A surface that mixes arginines and lysines with exposed backbone and aromatic rings poses a tricky chemical problem. A binder has to cover the greasy patches while compensating every polar group it takes away from water. The site here, on a GNAT family N-acetyltransferase from Streptomyces, is such a surface, and the design facing it is a 64-residue helical minibinder.

Target sequence: MLRDLVPGDDLAVQRIYSGASVTFTRGRPMTIAEATAYVTTARTQARVSPRARWCFGVAAGEDLVGVIKFRDRGAGHATLGYILREDSWGRGYCTAAVRQVITYAFTATHVDRLSAKHHPDNPASGRVLAKAGFTRTTDLQGQVDGAPVTYPVYEIHRTRAGATISAGVVRD

Starting design: GEERIVRILRAAIAEDPDYYFEAYNDYRREEGLEPVSFEEFKRQVRENPEVAYDIQDFLQEFGI

Folding the sequences together gives this model.
């Protein structure tokens, strides 16, 4: 289930960003000070008007096992990212969280297109995106520690995620 | 609030400026922007709170 982050989540966020999952990000294991800053930033950005950044905790009961977020890029487009603690992988939490964000973004915000990329050495993330209804579209050239990386990119459009008749121009 | 967050992020950057400098120029290259010099990086971090937010987002961006 998705929930807002609260001040007591900094240790759980540090744990999420300290295991094997962090190797697929561009960063290094978080310090507690960095995790506190992360939680505080997410809570403050939720109150900015107009809102441009959304960050939710992925909860399994009382356990905060991950984070999922999206950022408005303008023109109805947002980028999506997520991370789960390694011991929570393979349990469907990520796919469920992505589906909930799609519903929220397309019904409660101006966003009508989500894009996401994943580390090429983590193809499981591409499978999560595909299960949630994303389609692979292109590659993005990036860099990590000065080395080139090619990220697979996936997209979903509001019309493709919603009812097929909502497009306005339909199969009459 | 927001001023406190910016101070915390700037303090983290100041503790390891080379790490964050490299990250910022990787971010700029992905956005199609020219990399900046170290002196310009330090100036931008000092003068624009969005730089610290962008570096944090970039480093913690994932696709798991």
């Amino acid at each position: 289930m998705l929930r807002d982050l609260v001040p007591g989540d900094d240790l759980a966020v540090q744990r999420i960003y300290s295991g094997a999952s962090v190797t697929f990000t561009r960063g290094r294991p978080m310090t507690i000070a960095e995790a506190t800053a992360y939680v505080t930033t997410a809570r403050t950005q939720a109150r900015v008007s107009p809102r441009a950044r959304w960050c939710f905790g992925v909860a399994a009961g009382e356990d905060l096992v991950g984070v999922i977020k999206f950022r408005d890029r303008g023109a109805g487009h947002a980028t999506l990212g997520y991370i789960l603690r390694e011991d929570s992988w393979g349990r469907g939490y990520c796919t469920a969280a992505v589906r909930q964000v799609i519903t929220y973004a397309f019904t409660a915000t101006h966003v009508d297109r989500l894009s996401a990329k994943h580390h090429p050495d983590n193809p499981a993330s591409g499978r999560v995106l595909a299960k949630a209804g994303f389609t692979r579209t292109t590659d993005l050239q990036g860099q990590v520690d000065g080395a080139p990386v090619t990220y697979p990119v996936y997209e979903i459009h509001r019309t493709r995620a919603g009812a097929t008749i909502s497009a306005g121009v339909v199969r009459d | 609030g927001e001023e406190r967050i910016v101070r915390i992020l700037r303090a983290a950057i100041a503790e390891d400026p080379d790490y964050y400098f490299e990250a910022y120029n990787d971010y700029r290259r992905e956005e199609g922007l020219e990399p900046v010099s170290f002196e310009e990086f330090k100036r931008q971090v000092r003068e624009n709170p969005e730089v610290a937010y962008d570096i944090q987002d970039f480093l913690q961006e994932f696709g798991i």

Each trial makes substitutions in the baseline, meaning the best design so far, and is compared with it. All structures and outcomes are model predictions, and none has been tested in the lab.

Trial 1 makes Arg29Phe in the binder's second helix, where the arginine only grazes target Gln143. The variant shows essentially unchanged predicted binding, so the starting design remains the baseline. The new ring rests against target Gly142 and Gln143, while binder Glu61 trades a salt bridge with target Arg26 for one with Arg73. Packing lost elsewhere may offset what the ring adds.

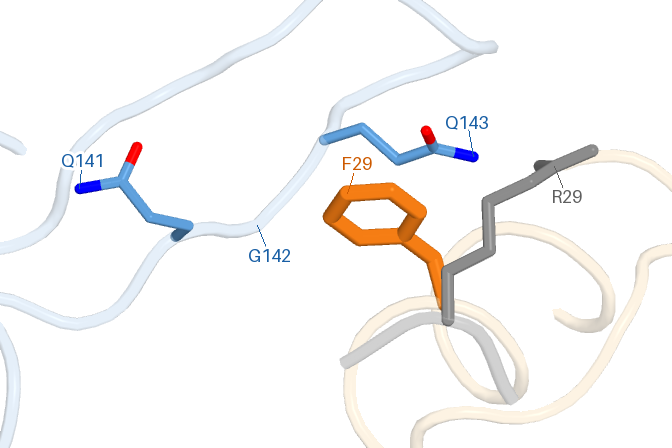
Arg29Phe beside target Gln141, Gly142 and Gln143, with the old side chain in gray, the new one in orange and target residues in blue. These views use one predicted model apiece and draw its polar contacts as dashes; the text goes by what most predictions agree on, which may be fewer bonds.

Trial 2 is Asp26His + Tyr53Ser. Binder Asp26, in the second helix, touches target Gln143 and hydrogen-bonds to the Asp145 backbone, while binder Tyr53, in the fourth helix, lies against target Thr41. The variant's predicted binding underperforms the baseline. It cannot be placed reliably on the target, so contacts cannot explain the decline or assign it to either substitution.

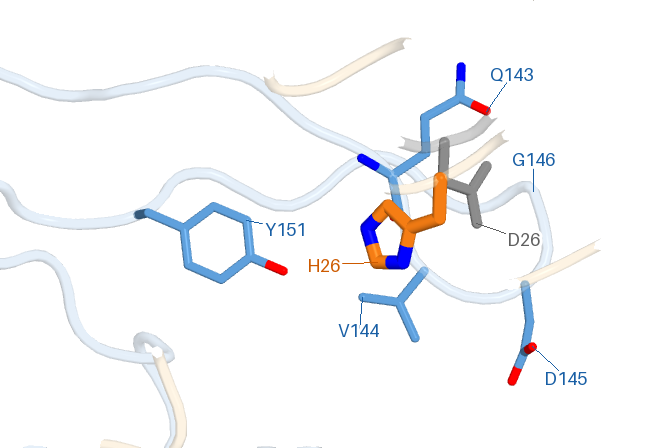
Asp26His with target Gln143, Val144, Asp145, Gly146 and Tyr151.

Trial 3 combines Glu22Arg + Ile64Val. Binder Glu22, in the second helix, sits near the like-charged target Asp145, and the C-terminal Ile64 touches target Phe24, Tyr82 and Trp89. The binder bearing both is predicted to engage the target more tightly, and it becomes the baseline. Arg22 forms a salt bridge with target Asp145. Val64 meets target Ser21, Phe24 and Ile83, and its backbone hydrogen-bonds to that of Tyr82. Turning repulsion into attraction plausibly helps, though the reseated tail could matter as much.

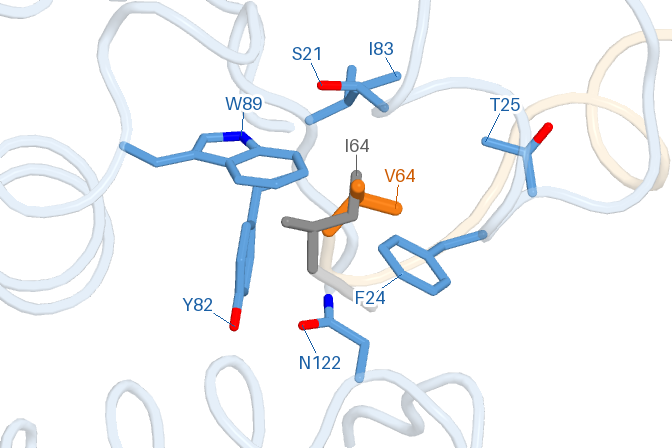
Ile64Val among target Ser21, Phe24, Tyr82, Ile83 and Trp89.

Trial 4 makes Phe58Gln in the fourth helix, where the phenylalanine leans on target Arg26 and hydrogen-bonds to it through its own backbone. The variant shows poorer predicted binding. Gln58 finds no lasting partner, and neighboring Leu59 loses touch with target Gly27. The ring probably helps seat this part of the binder against the target loop in a way that a flexible, polar side chain cannot.

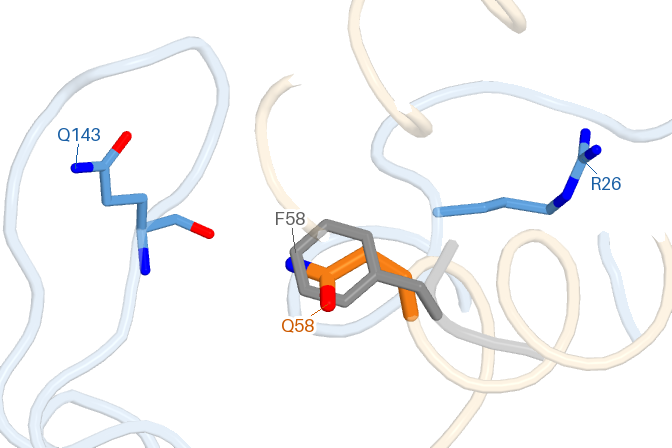
Phe58Gln with target Arg26 and Gln143.

Trial 5 is Asp26Leu. In the current baseline, the aspartate touches target Gln143 and Asp145 and hydrogen-bonds to the backbone of Asp145 and Gly146. The variant's computed binding falls short of the baseline. Leu26 keeps only the Gln143 contact, and the salt bridge from binder Arg22 to target Asp145 disappears. A leucine side chain cannot accept hydrogen bonds, which likely loosens the hold on this loop.

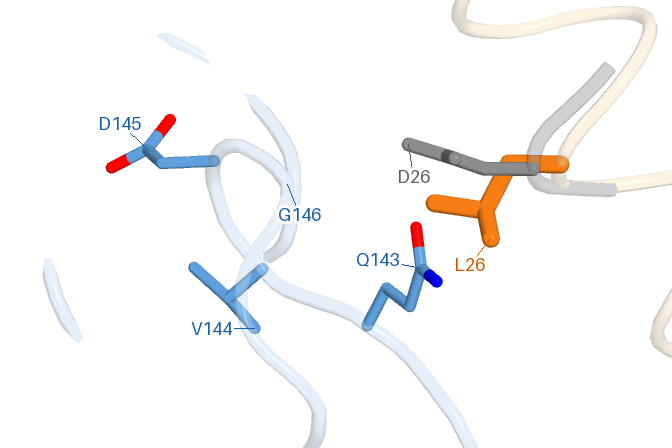
Asp26Leu beside target Gln143 through Gly146.

Trial 6 makes Asp26Asn, giving the same loop-contacting residue a similar shape without the charge. This binder is expected to engage the target less tightly than the baseline does. Asn26 touches target Gln143 but makes neither backbone hydrogen bond, and binder Glu30 loses its salt bridge to target Arg26. The loop's backbone NH groups may prefer a carboxylate to a neutral amide.

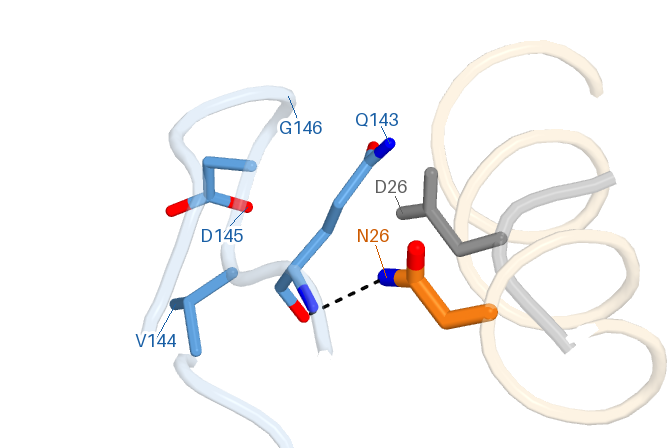
Asp26Asn beside target Gln143 through Gly146.

Trial 7 pairs Asp54Ser + Phe58Gln in the fourth helix. Binder Asp54 forms a salt bridge with target Arg71, and binder Phe58 rests on target Arg26. The variant shows weaker modelled binding than the baseline. Neither new residue holds a steady contact, and binder Leu59 slips off target Arg26. Since Phe58Gln was unfavorable alone, the separate cost of Asp54Ser is unclear.

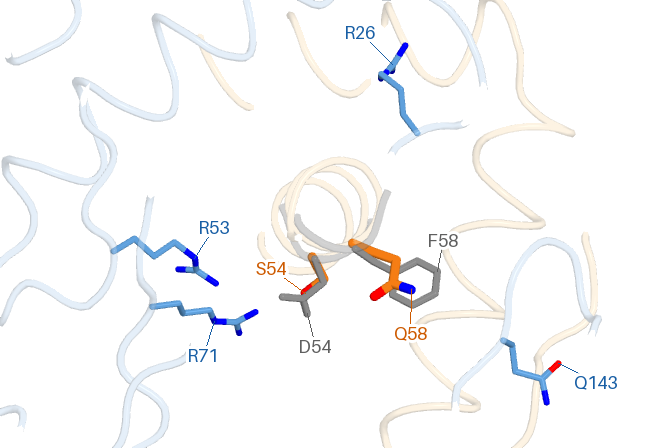
Asp54Ser + Phe58Gln with target Arg26, Arg53, Arg71 and Gln143.

Trial 8 is Asp26Glu, which keeps the charge but lengthens the side chain that bonds to the backbone of target Asp145 and Gly146. The variant's predicted binding trails the baseline. Glu26 hydrogen-bonds to the backbone of target Gln143 instead, and binder Glu30 loses its own bond there. Taken with leucine and asparagine, this suggests that the position needs both aspartate's charge and its short reach.

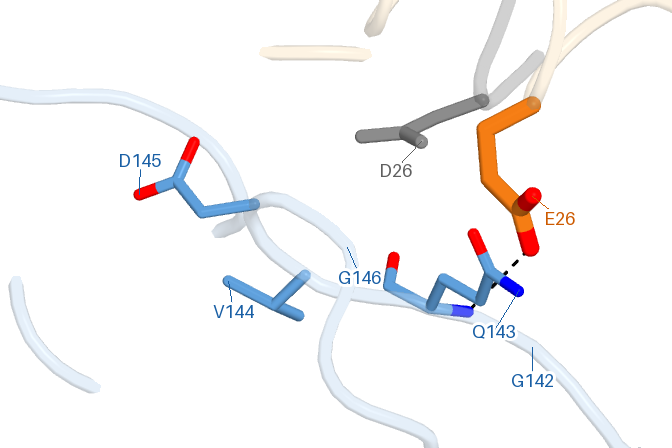
Asp26Glu beside target Gly142 through Gly146.

Trial 9 makes Asp16Tyr + Glu30Ala. Binder Asp16, in a loop, pairs with target Arg28. Binder Glu30, in the second helix, pairs with target Arg26, touches Gly142 and bonds to the Gln143 backbone. The resulting binder is predicted to engage the target far less tightly than the baseline does. No dependable bound structure emerges. Removing acidic partners of the target's arginines is a plausible cause, but the substitutions cannot be judged separately.

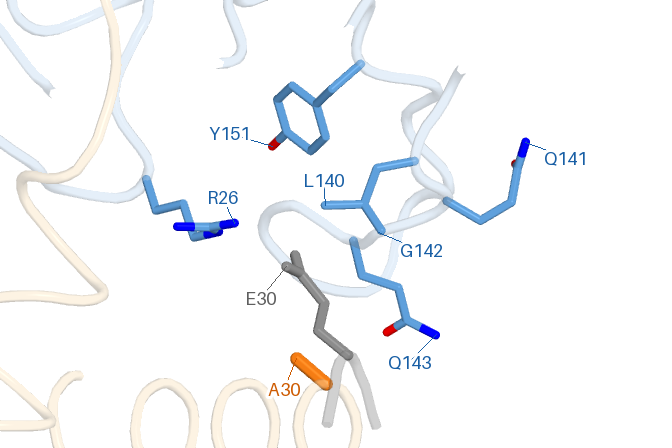
Glu30Ala with target Arg26, Leu140 through Gln143, and Tyr151.

Trial 10 is Glu2Leu + Phe62Arg. Binder Glu2, in the first helix, just brushes target Thr44. Phe62, in the binder's tail, touches target Thr25, Arg26, Lys117, His118 and Tyr151 and shares a backbone hydrogen bond with Tyr82. The variant shows better predicted binding and becomes the baseline. Leu2 has no stable contact, while Arg62 lies against target Thr25 and Val144 and bonds to Lys117 through its own backbone. Binder Ala12 now reaches target Glu34, and binder Tyr19 shifts toward target Arg26. The gain may come from this wider rearrangement, though the contacts do not clearly explain it.

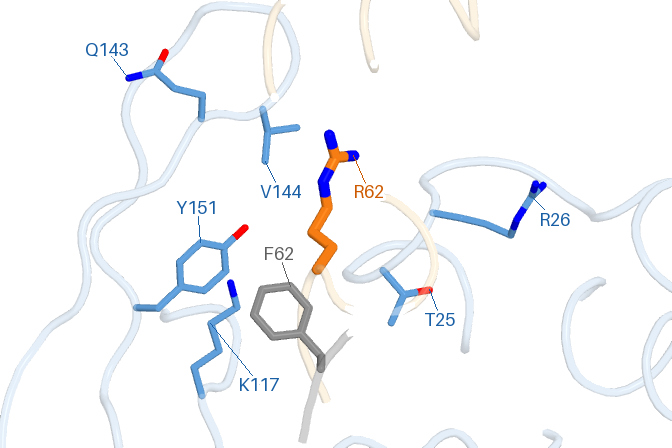
Phe62Arg, with the old binder laid onto the new pose, near target Thr25, Arg26, Lys117, Val144 and Tyr151.

Trial 11 makes Ala12Val in the first helix, where the alanine touches target Glu34. The variant's computed binding outperforms the baseline, and the substitution is carried forward. Val12 covers both Ala33 and Glu34 of the target, and the backbone of binder Val64 gains a hydrogen bond to target Asn122. The larger, branched side chain probably fills the space between the helices better, even though some neighboring contacts drop away.

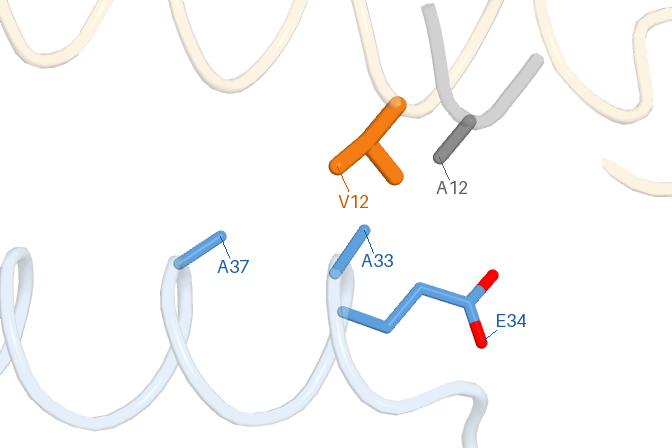
Ala12Val against target Ala33, Glu34 and Ala37.

Trial 12 applies Asp26Asn to the updated baseline. Here the aspartate lies along target Gln143 through Asp145 and bonds to the backbone of Asp145 and Gly146, close to Asp145's negative charge. The binder bearing Asp26Asn is predicted to hold the target less tightly. Asn26 removes the repulsion and bonds to both the backbone and side chain of target Asp145, but it loses Gly146 and Gln143. Aspartate's fit to the loop appears to outweigh the cost of a nearby like charge.

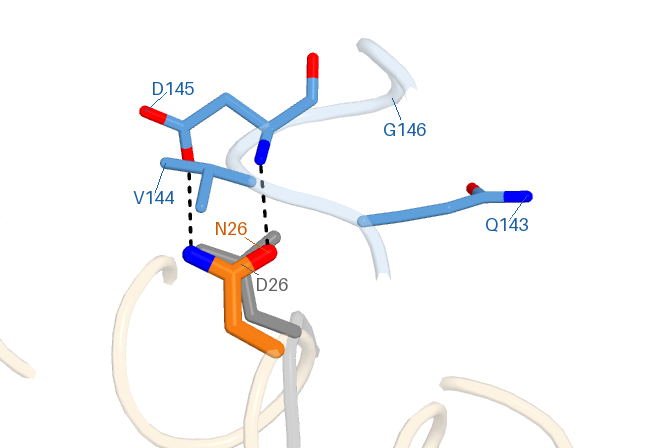
Asp26Asn with target Gln143, Val144, Asp145 and Gly146.

Trial 13 combines Leu2Glu + Arg29Phe. Binder Leu2 has no regular partner, and binder Arg29 touches target Gln143. The variant shows improved predicted binding and becomes the baseline. The restored Glu2 only skims target Val48, while Phe29 spreads over target Gln141, Gly142 and Gln143. Binder Glu61 also gains a salt bridge to target Lys69. Arg29Phe alone was neutral in trial 1, so either the ring's value depends on its surroundings or the change at position 2 contributes.

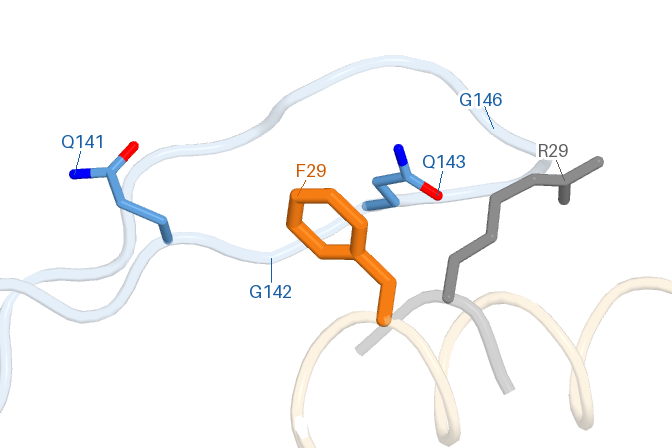
Arg29Phe with target Gln141, Gly142, Gln143 and Gly146.

Trial 14 is Gln60Arg + Glu61Asn, in the fourth helix. Binder Gln60 touches target Tyr38 and hydrogen-bonds to Lys69. Binder Glu61 forms salt bridges with target Lys69 and Arg71 and hydrogen bonds with Thr79 and Lys117. The variant's modelled binding underperforms the baseline. Arg60 finds hydrogen bonds to target Tyr38, Gln45 and Lys69, but Asn61 makes only glancing contact. Losing a carboxylate in this basic patch likely costs more than the new bonds return, although neither substitution is tested alone.

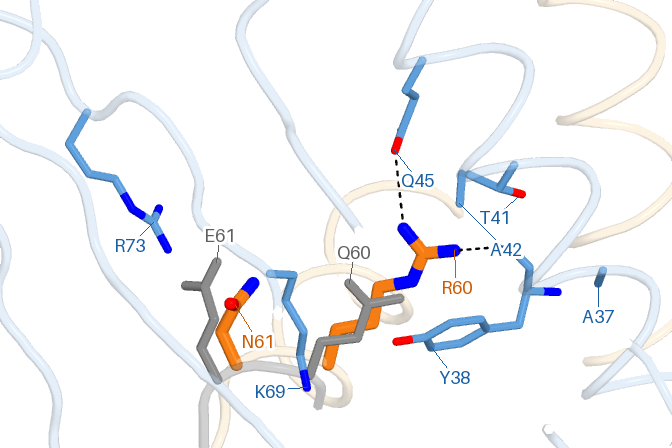
Gln60Arg + Glu61Asn with target Tyr38, Gln45, Lys69 and Arg73.

Trial 15 makes Ile5Val in the first helix, where the isoleucine sits against target Thr41 and Thr44. This binder is expected to engage the target more tightly than the baseline does, and it takes over that role. Val5 touches the same threonines, and binder Tyr53 gains a hydrogen bond to target Gln45. A smaller side chain may let the helices settle together, but the local contacts reveal no clear cause.

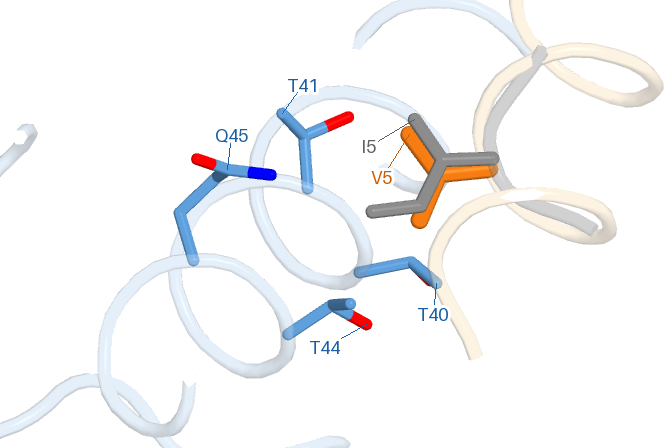
Ile5Val against target Thr40, Thr41, Thr44 and Gln45.

Trial 16 pairs Tyr20Phe + Val64Arg. Binder Tyr20, in the second helix, hydrogen-bonds to target Arg26 and Glu34. Binder Val64 nestles against target Gly81, Tyr82 and His118, with its backbone bonded to Lys117, Asn122 and Ser125. The variant shows far poorer predicted binding. Phe20 still touches target Glu34 but lacks the hydroxyl for hydrogen bonding. Arg64 lies on target Tyr82 and Trp89, and of the backbone bonds only that to Asn122 survives. Both disruptions could contribute.

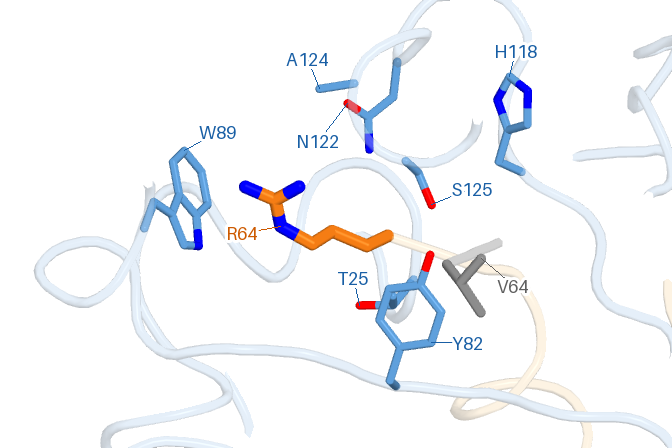
Val64Arg among target Tyr82, Trp89, His118, Asn122 and Ser125.

Trial 17 changes both ends of the binder with Gly1Ser + Val64Ile. Gly1 hardly reaches target Thr44, and Val64 occupies its niche by target Gly81, Tyr82 and His118. The variant's predicted binding parallels the baseline, which stays in place. Ser1 is just as peripheral, and Ile64 reproduces valine's packing and backbone bonds. The niche seems to accept either branched hydrophobic residue.

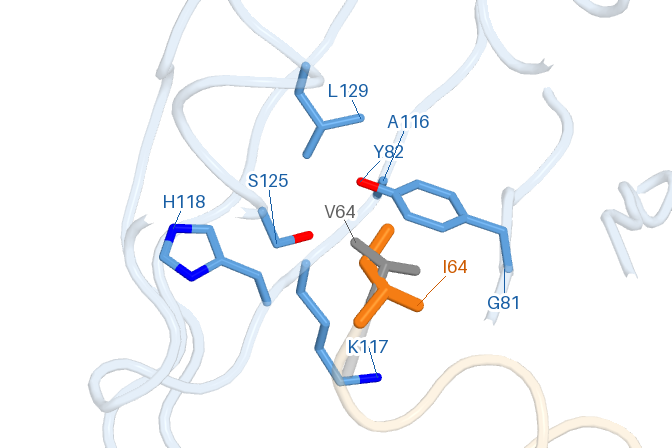
Val64Ile among target Gly81, Tyr82, Lys117, His118 and Ser125.

Trial 18 makes Tyr19Leu in the second helix, where the tyrosine lies against target Arg26 and Arg28 and hydrogen-bonds to the Arg26 backbone. The binder bearing Tyr19Leu is predicted to engage the target less tightly than the baseline does. Leu19 retains only the Arg28 contact, and binder Glu61 loses its links to target Lys69 and Lys117. Tyrosine probably suits this loop because it offers both a flat face for the arginines and a hydroxyl for the backbone.

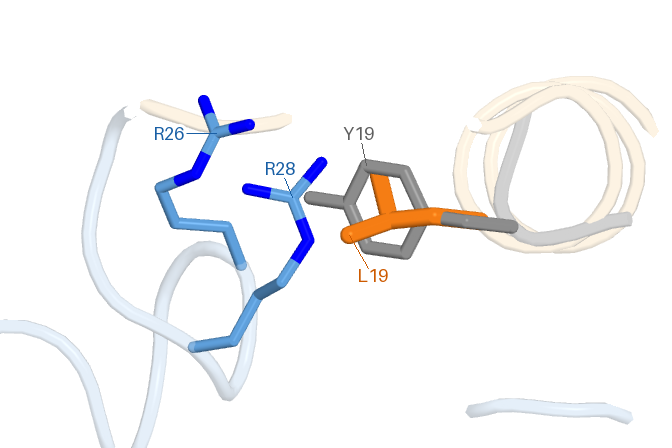
Tyr19Leu with target Arg26 and Arg28.

The best design overall comes from trial 15. It differs from the start by Ile5Val + Ala12Val + Glu22Arg + Arg29Phe + Phe62Arg + Ile64Val. Its predicted binding is far better than the starting design's, and its interface is modelled with confidence.

Final design: GEERVVRILRAVIAEDPDYYFRAYNDYRFEEGLEPVSFEEFKRQVRENPEVAYDIQDFLQERGV

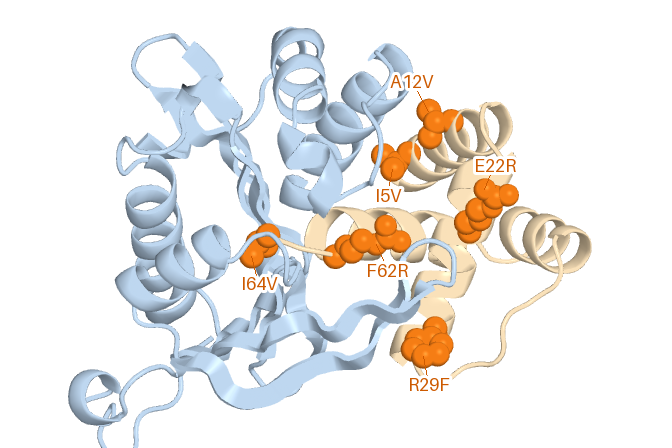
The whole final complex, with the target in pale blue, the binder in pale orange and side chains that differ from the start as orange spheres.

For this target, the predictions favor well-placed acidic side chains. Binder Asp16 meets target Arg28, binder Glu30 and Glu31 meet target Lys117 and Arg73, and binder Asp57 and Glu61 share the patch around target Lys69 and Arg71. The clearest preference is for aspartate at binder position 26, facing the backbone of target Asp145 and Gly146. Arginines at binder positions 22 and 62 also belong to the favored design, though each arrived with a second substitution.

Around target Arg26, the predictions favor aromatic binder residues: tyrosine at 19, probably tyrosine at 20, and phenylalanine at 58, at least in the earlier pose where it was tested. Phenylalanine at 29 fits along the target's Gln141 to Gln143 strand, with a benefit that may depend on context. Valines at binder positions 5 and 12 suit the facing target helix, and valine or isoleucine at 64 lets the tail's backbone make its hydrogen bonds.

The changes to avoid, by these predictions, are lengthening or neutralizing binder Asp26 and removing the rings at 19 or 58. The paired trials also caution against stripping the acids that face the target's basic residues and against putting a long, charged side chain at position 64.